Scientist: A tyrosine stands out on a helix of our target, a DUF6922 domain-containing protein from Litoribacter ruber, amid hydrophobic and charged neighbors. The target sequence is MEEKINIPDLKLSQLFRKGIFWDVDIDLLDVKRDAYFIIPRVLNRFMFHEVFLENLERIYPRVLICYYAVNSGEIRGNEKTEFLAKRYGLRPEDFINFIPPEMM

The starting minibinder is NFLSKKEYELAMKIRRVKILIRLLREAGLLTPEVEEKIQEVLDNIEKMSDEDLIKAVNNIFFRYIPQ

Structure prediction before any mutation:
Amino acid sequence: MEEKINIPDLKLSQLFRKGIFWDVDIDLLDVKRDAYFIIPRVLNRFMFHEVFLENLERIYPRVLICYYAVNSGEIRGNEKTEFLAKRYGLRPEDFINFIPPEMM
Amino acid sequence: NFLSKKEYELAMKIRRVKILIRLLREAGLLTPEVEEKIQEVLDNIEKMSDEDLIKAVNNIFFRYIPQ
Repeated sequence: MEEKINIPDLKLSQLFRKGIFWDVDIDLLDVKRDAYFIIPRVLNRFMFHEVFLENLERIYPRVLICYYAVNSGEIRGNEKTEFLAKRYGLRPEDFINFIPPEMM
Repeated sequence: NFLSKKEYELAMKIRRVKILIRLLREAGLLTPEVEEKIQEVLDNIEKMSDEDLIKAVNNIFFRYIPQ
């Protein structure tokens, strides 16, 4: 089915450092089932290594990445938020934890 | 007067669906078929758990959005 992604050889441990997923067994994560967890975790902990964002983009459609970027309470830090907003064409104020400069 | 936990959780679910609609529309992906699936979510949203909503969003993206 063209609308279903089959990624049988994809290993998260080959695409992301284990420190990104420090609190779970990375081998037990399912790309489709756990997108709600995987996407915000990578976006929050990619450490400005863009290769991790590139790997995320190979797995997930951009709209889904954007959806979880702005809907996650995990992603923190204005510098990171501004970086991600620029990369994905989002507004920093769309992110849950963005602190507007006038409130600082 | 605070929002109850139930009222807050419902508001957050509605926010997620509103954002989903905006993102799909901006990307040109809000087809009639996708709109129908989102409407099914909205019709049931008060009784949906967070897990139910996650599954529904996954289904929309992996079954009805071209990759």

Colleague: That is target Tyr67, which binder helices 1 and 3 both meet. All structures and outcomes here are computed predictions, not laboratory measurements.

Scientist: Each step mutates the reference, the best design so far. What do V57F and F62D in helix 3 do?

Colleague: The modelled interface deteriorates. Phe57 lies against target Tyr67 as valine did, but Asp62 gives up phenylalanine's packing with target Ile5, Lys32 and Leu64, and the binder shifts. A carboxylate probably suits that greasy patch poorly.

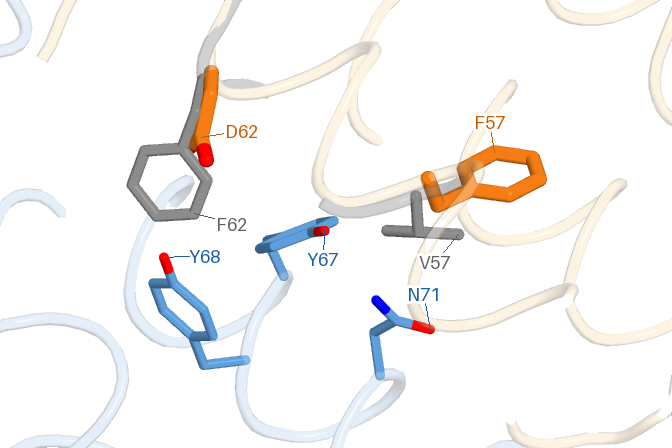
V57F and F62D near target Tyr67, Tyr68 and Asn71, with old side chains gray, new ones orange and target residues blue. Only one of the repeated predictions is pictured each time, with dashes for its possible hydrogen bonds; the description keeps to bonds found in a majority of the models.

Scientist: What about L30Y in the loop, with F61L in helix 3?

Colleague: The calculation disfavors them. Position 30 makes no lasting target contact either way. The smaller Leu61 keeps target Leu64 but loses Val63, and the binder moves, parting its Ile54 from target Tyr36.

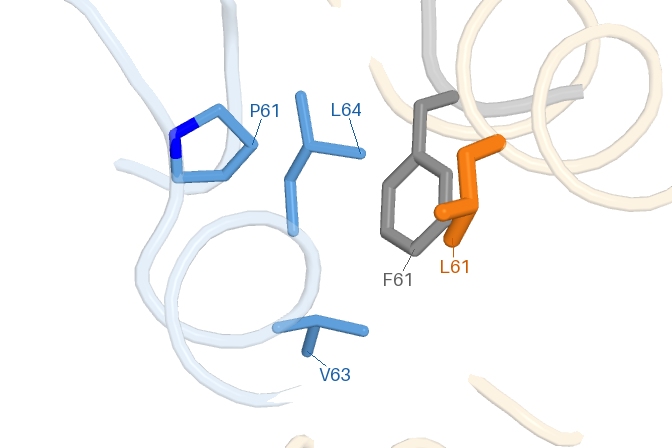
F61L beside target Pro61, Val63 and Leu64.

Scientist: And R15L with L24V, both in helix 1?

Colleague: The modelled interface deteriorates. Leucine cannot supply arginine's hydrogen bonds to target Asn71 and the Asp94 backbone, while the shorter Val24 only grazes target Val63. Either loss could matter.

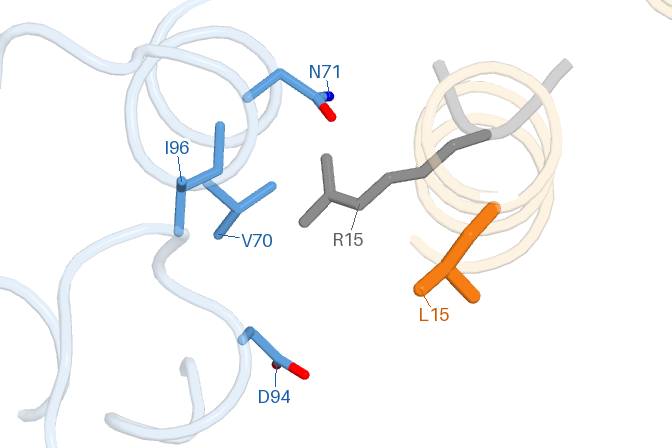
R15L near target Asn71 and Asp94.

Scientist: Suppose R15L comes with V57Y.

Colleague: That is strongly disfavored by the calculation. Tyr57 packs against target Tyr67 and hydrogen-bonds to it, but the bonds from binder Arg15 are gone. The steeper fall than in the previous step suggests tyrosine's bulk may cost something too.

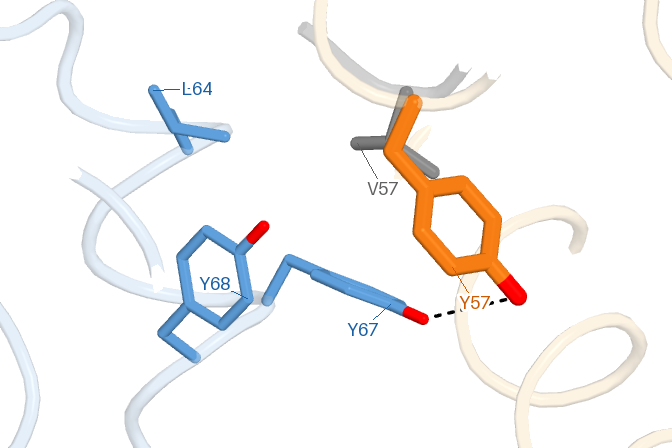
V57Y beside target Leu64, Tyr67 and Tyr68.

Scientist: How does L23Q in helix 1 fare with V57A?

Colleague: The modelled interface deteriorates sharply, leaving no reliable placement for the binder. Leu23 covered target Cys66 and Tyr67, and Val57 also met that ring. Making one polar and shrinking the other plausibly undermines the hydrophobic center.

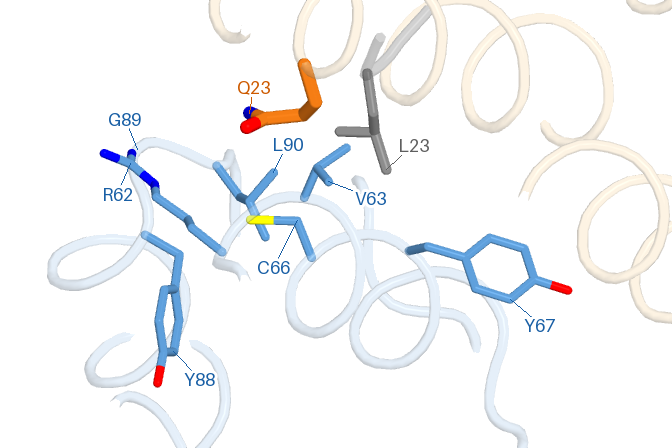
L23Q near target Cys66 and Tyr67.

Scientist: Next, R16K in helix 1 with F61L?

Colleague: The modelled interface improves, and this becomes the reference. Lys16 rests on target Tyr67 and Asn71 as arginine did, and Leu61 retains target Val63 and Leu64. Binder Asn58 gains a hydrogen bond to target Tyr68, which may help, though neither mutation can take sole credit.

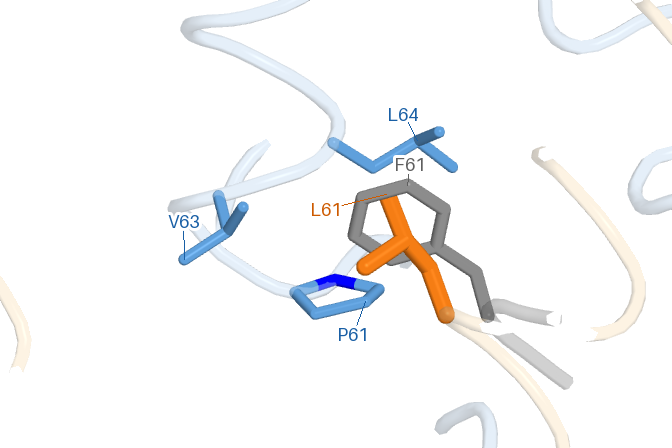
F61L alongside target Pro61, Val63 and Leu64.

Scientist: From there, what of I19F in helix 1 and Y64L in helix 3?

Colleague: The calculation heavily disfavors them. Phe19 adds target Asp94 to isoleucine's contact with Val70, while binder position 64 loses its faint touch on target Lys4. The binder shifts, and its Asn58 releases the target Lys32 backbone, perhaps outweighing the added packing.

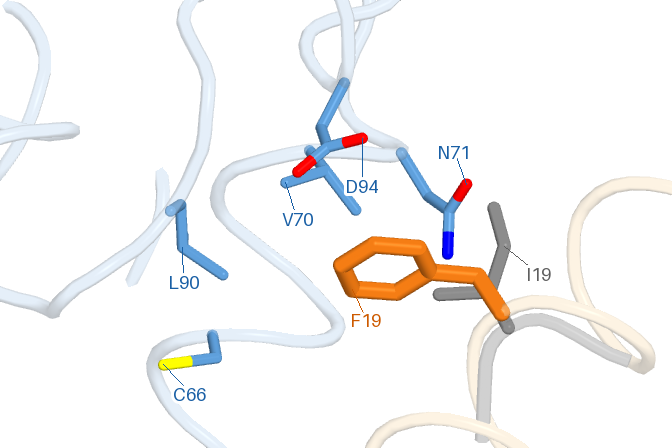
I19F near target Val70 and Asp94.

Scientist: And I19F with F62A?

Colleague: The modelled interface improves, so both mutations carry forward. Phe19 spans target Tyr67, Val70 and Asp94. Ala62 merely brushes target Lys32, surrendering phenylalanine's broad packing. In the shifted pose, binder Met12 reaches target Ile96, binder Leu29 meets target Val63, and binder Asn58 bonds to the target Arg33 backbone. Removing bulk may let the larger ring at 19 settle.

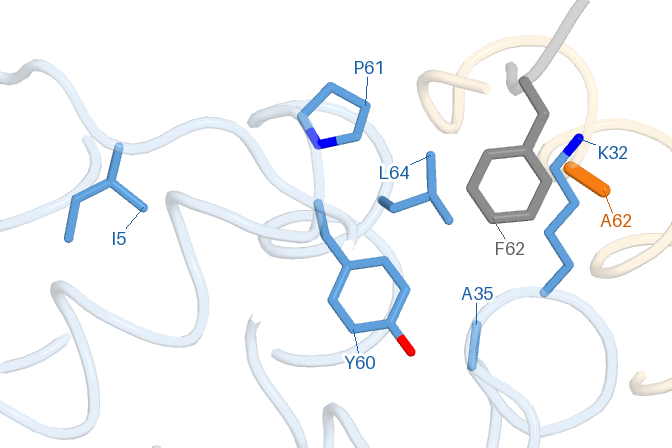
F62A near target Ile5, Lys32 and Leu64.

Scientist: What follows from K16N, with I65V in the binder's tail?

Colleague: A large deterioration of the modelled interface. Asn16 keeps target Asn71 and adds a hydrogen bond to Tyr67. Val65 trades target Leu64 for Val31, and binder Leu29 leaves target Val63. The new bond may not repay the lost hydrophobic cover.

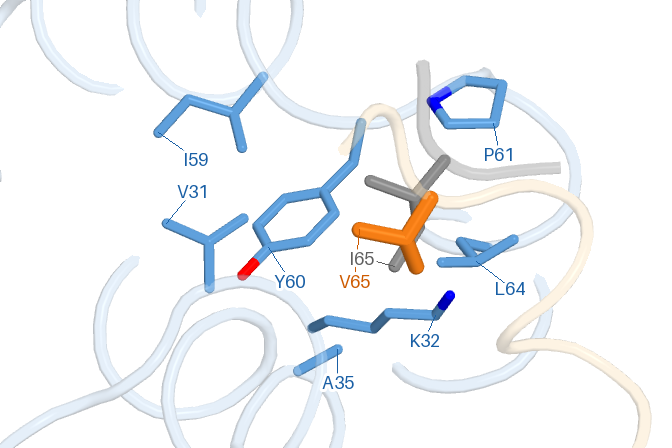
I65V among target Val31, Lys32, Tyr60 and Leu64.

Scientist: How about E33K in helix 2, with Y64L?

Colleague: They are strongly disfavored by the calculation. Position 33 stays clear of the target. In this reference, binder Tyr64 packs against target Leu64, whereas its leucine replacement only skims target Glu3, so the ring's reach may matter.

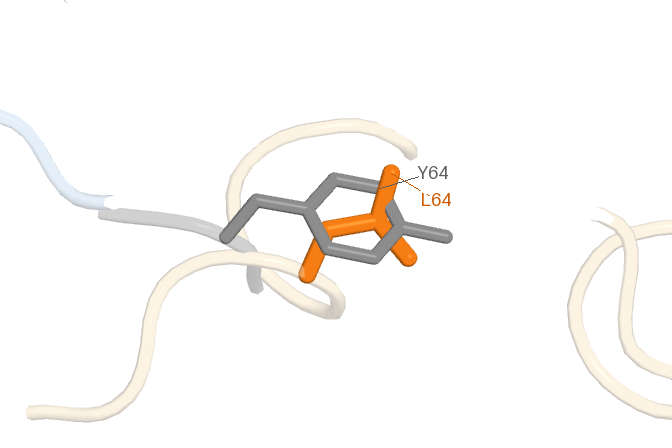
Y64L, with the old binder overlaid on the new pose.

Scientist: And E51K with R63G, both in helix 3?

Colleague: The modelled interface deteriorates greatly. Neither original residue held the target, and Gly63 scarcely meets target Glu3. Yet the binder shifts, and its Asn58 loses target Arg33 and Tyr36. Glycine might loosen the helix, or the charge changes might act indirectly.

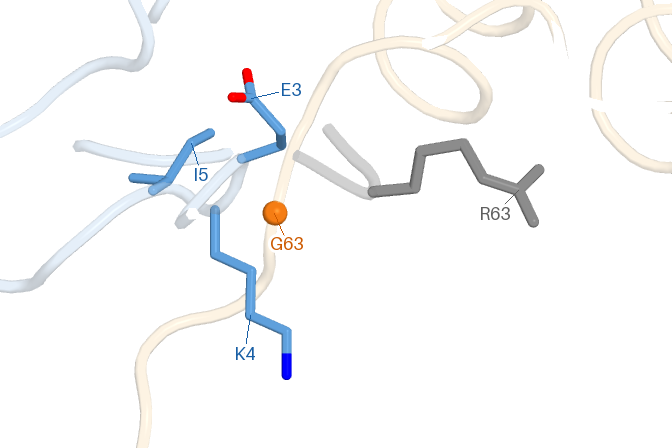
R63G near target Glu3, Lys4 and Ile5.

Scientist: What about R25E in helix 1 and E36K in helix 2?

Colleague: The modelled interface is essentially unchanged, and the reference stays. Neither position engages the target before or after, which may be why these charge reversals are tolerated.

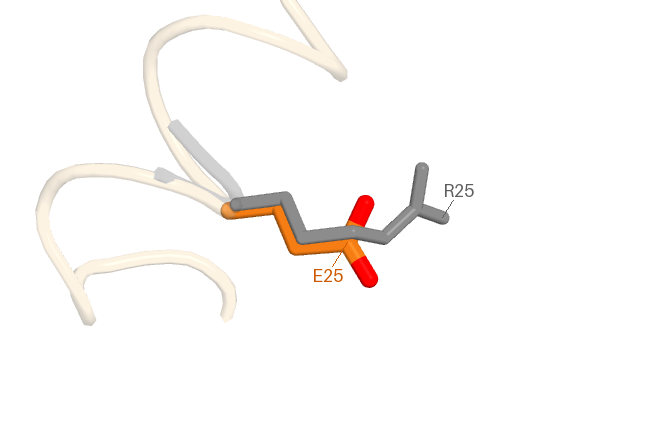
R25E, with no target residue near enough to draw.

Scientist: Now N1H at the binder's tip, with Y64L?

Colleague: The calculation disfavors that by a wide margin. Position 1 remains off the interface, while binder position 64 again loses target Leu64. Y64L has now fared badly with different partners, which casts suspicion on removing the tyrosine.

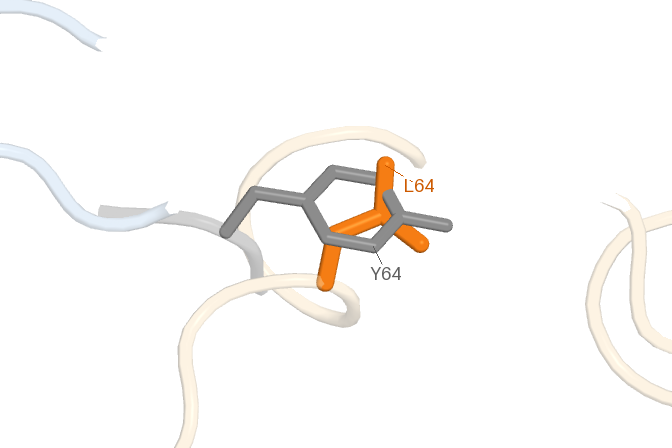
Y64L, with the earlier binder superimposed on the new pose.

Scientist: What happens with R15W and the loop mutation L29V?

Colleague: The modelled interface deteriorates severely, and no dependable pose emerges. Binder Arg15 had bonded to the target Asp94 backbone, and binder Leu29 had covered target Val63. A rigid indole and a shorter branch probably struggle to do those jobs.

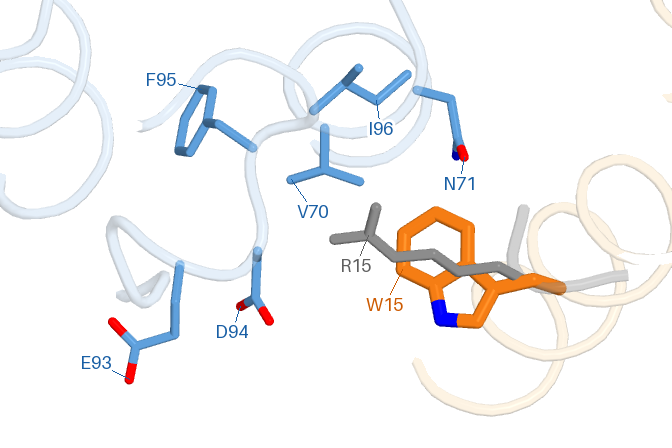
R15W near target Asn71, Asp94 and Ile96.

Scientist: And L29Y with V57N?

Colleague: They are heavily disfavored by the calculation, with the binder's placement again uncertain. Both introduce polar groups where aliphatic side chains met target Val63 and Tyr67, which could weaken the packing.

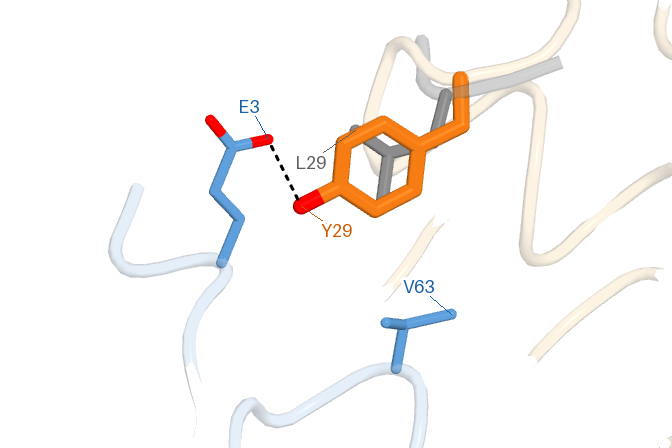
L29Y near target Glu3 and Val63.

Scientist: What do R15E and F19L do?

Colleague: The modelled interface deteriorates steeply. Glu15 cannot donate arginine's hydrogen bond to the target Asp94 backbone, and that acidic residue may repel it. Leu19 keeps target Val70 but loses Tyr67 and Asp94.

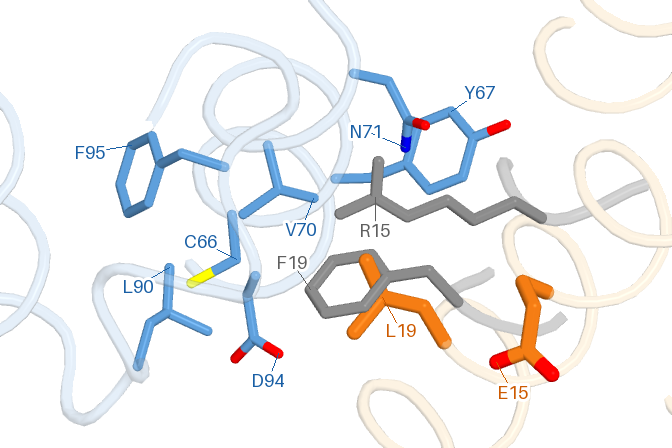
F19L and R15E near target Tyr67, Val70 and Asp94.

Scientist: How about Y8F and K16M, in helix 1?

Colleague: The calculation strongly disfavors them. Position 8 stays away from the target, and Met16 meets target Asn71 as lysine did. Binder Asn58 loses its bond to the target Tyr36 backbone, but the contacts hardly explain so large a drop.

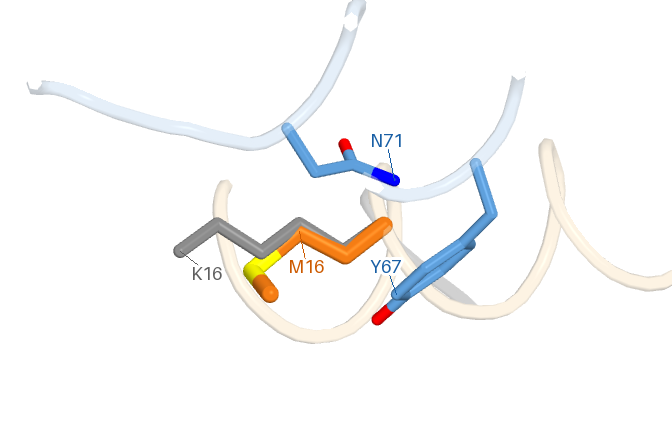
K16M beside target Tyr67 and Asn71.

Scientist: And N1H with L29E?

Colleague: The modelled interface deteriorates markedly. His1 makes no stable contact, and Glu29 abandons target Val63, an unlikely partner for a charge. As the binder moves, its Asn58 loses the backbone bonds to target Lys32, Arg33 and Tyr36.

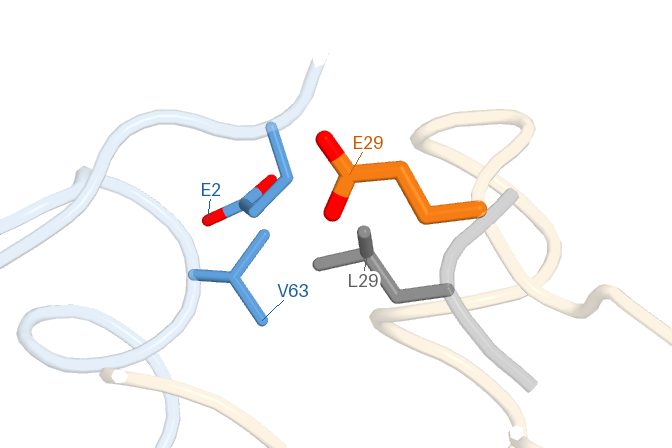
L29E near target Glu2 and Val63.

Scientist: What of L29G with A62P?

Colleague: That pair is strongly disfavored by the calculation. Gly29 has no side chain to cover target Val63. Pro62 gains packing with target Ile5 and Leu64 but may distort helix 3. The pose changes, and binder Asn58 again loses those backbone bonds.

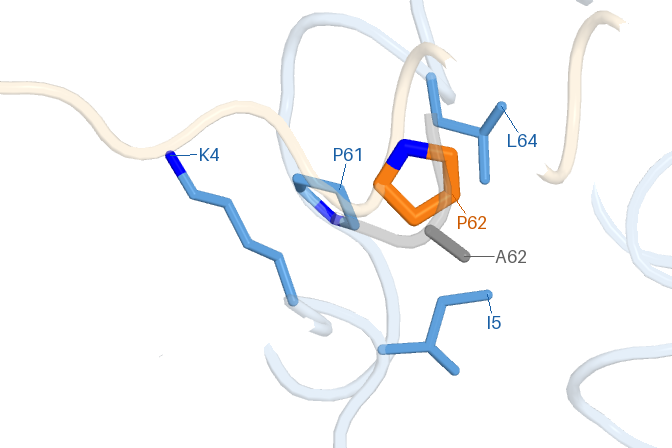
A62P near target Ile5 and Leu64, with the old binder overlaid on the new pose.

Scientist: Which design comes out best overall?

Colleague: The one carrying R16K, I19F, F61L and F62A. Its modelled interface improves greatly on the start and is confidently predicted. Its sequence is NFLSKKEYELAMKIRKVKFLIRLLREAGLLTPEVEEKIQEVLDNIEKMSDEDLIKAVNNILARYIPQ

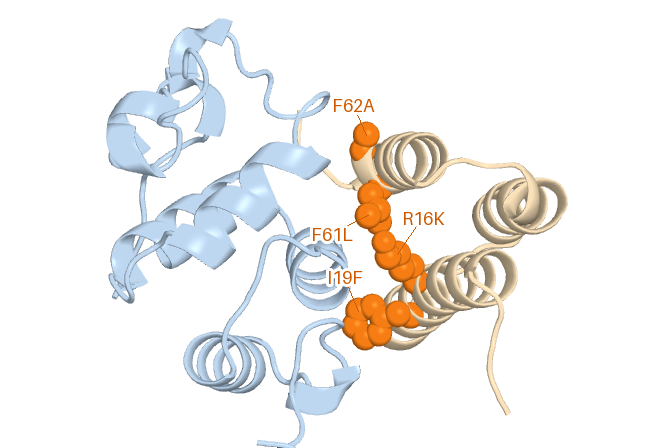
The final complex, with the target pale blue, the binder pale orange and side chains that differ from the start as orange spheres.

Scientist: So what does this target want from a binder?

Colleague: The predictions favor hydrophobic cover around target Tyr67, from binder Phe19, Leu20, Leu23, Val57 and Leu61. Beside that, they favor binder Leu29 on target Val63, and binder Tyr64 and Ile65 on target Leu64. A small alanine at binder position 62 suits them when paired with Phe19.

At the edges, they favor polar anchors. Binder Arg15 bonds to the target Asp94 backbone, and binder Arg22 forms a salt bridge with that aspartate. Binder Lys16 lies against target Asn71, while binder Asn58 bonds to target Tyr68 and the backbone of Lys32, Arg33 and Tyr36.

Since mutations came in pairs, individual blame remains an inference. Still, the predictions argue against replacing binder Arg15, Leu29 or Tyr64, putting polar residues at 23 or 57, resizing Val57, and placing glycine or proline in helix 3.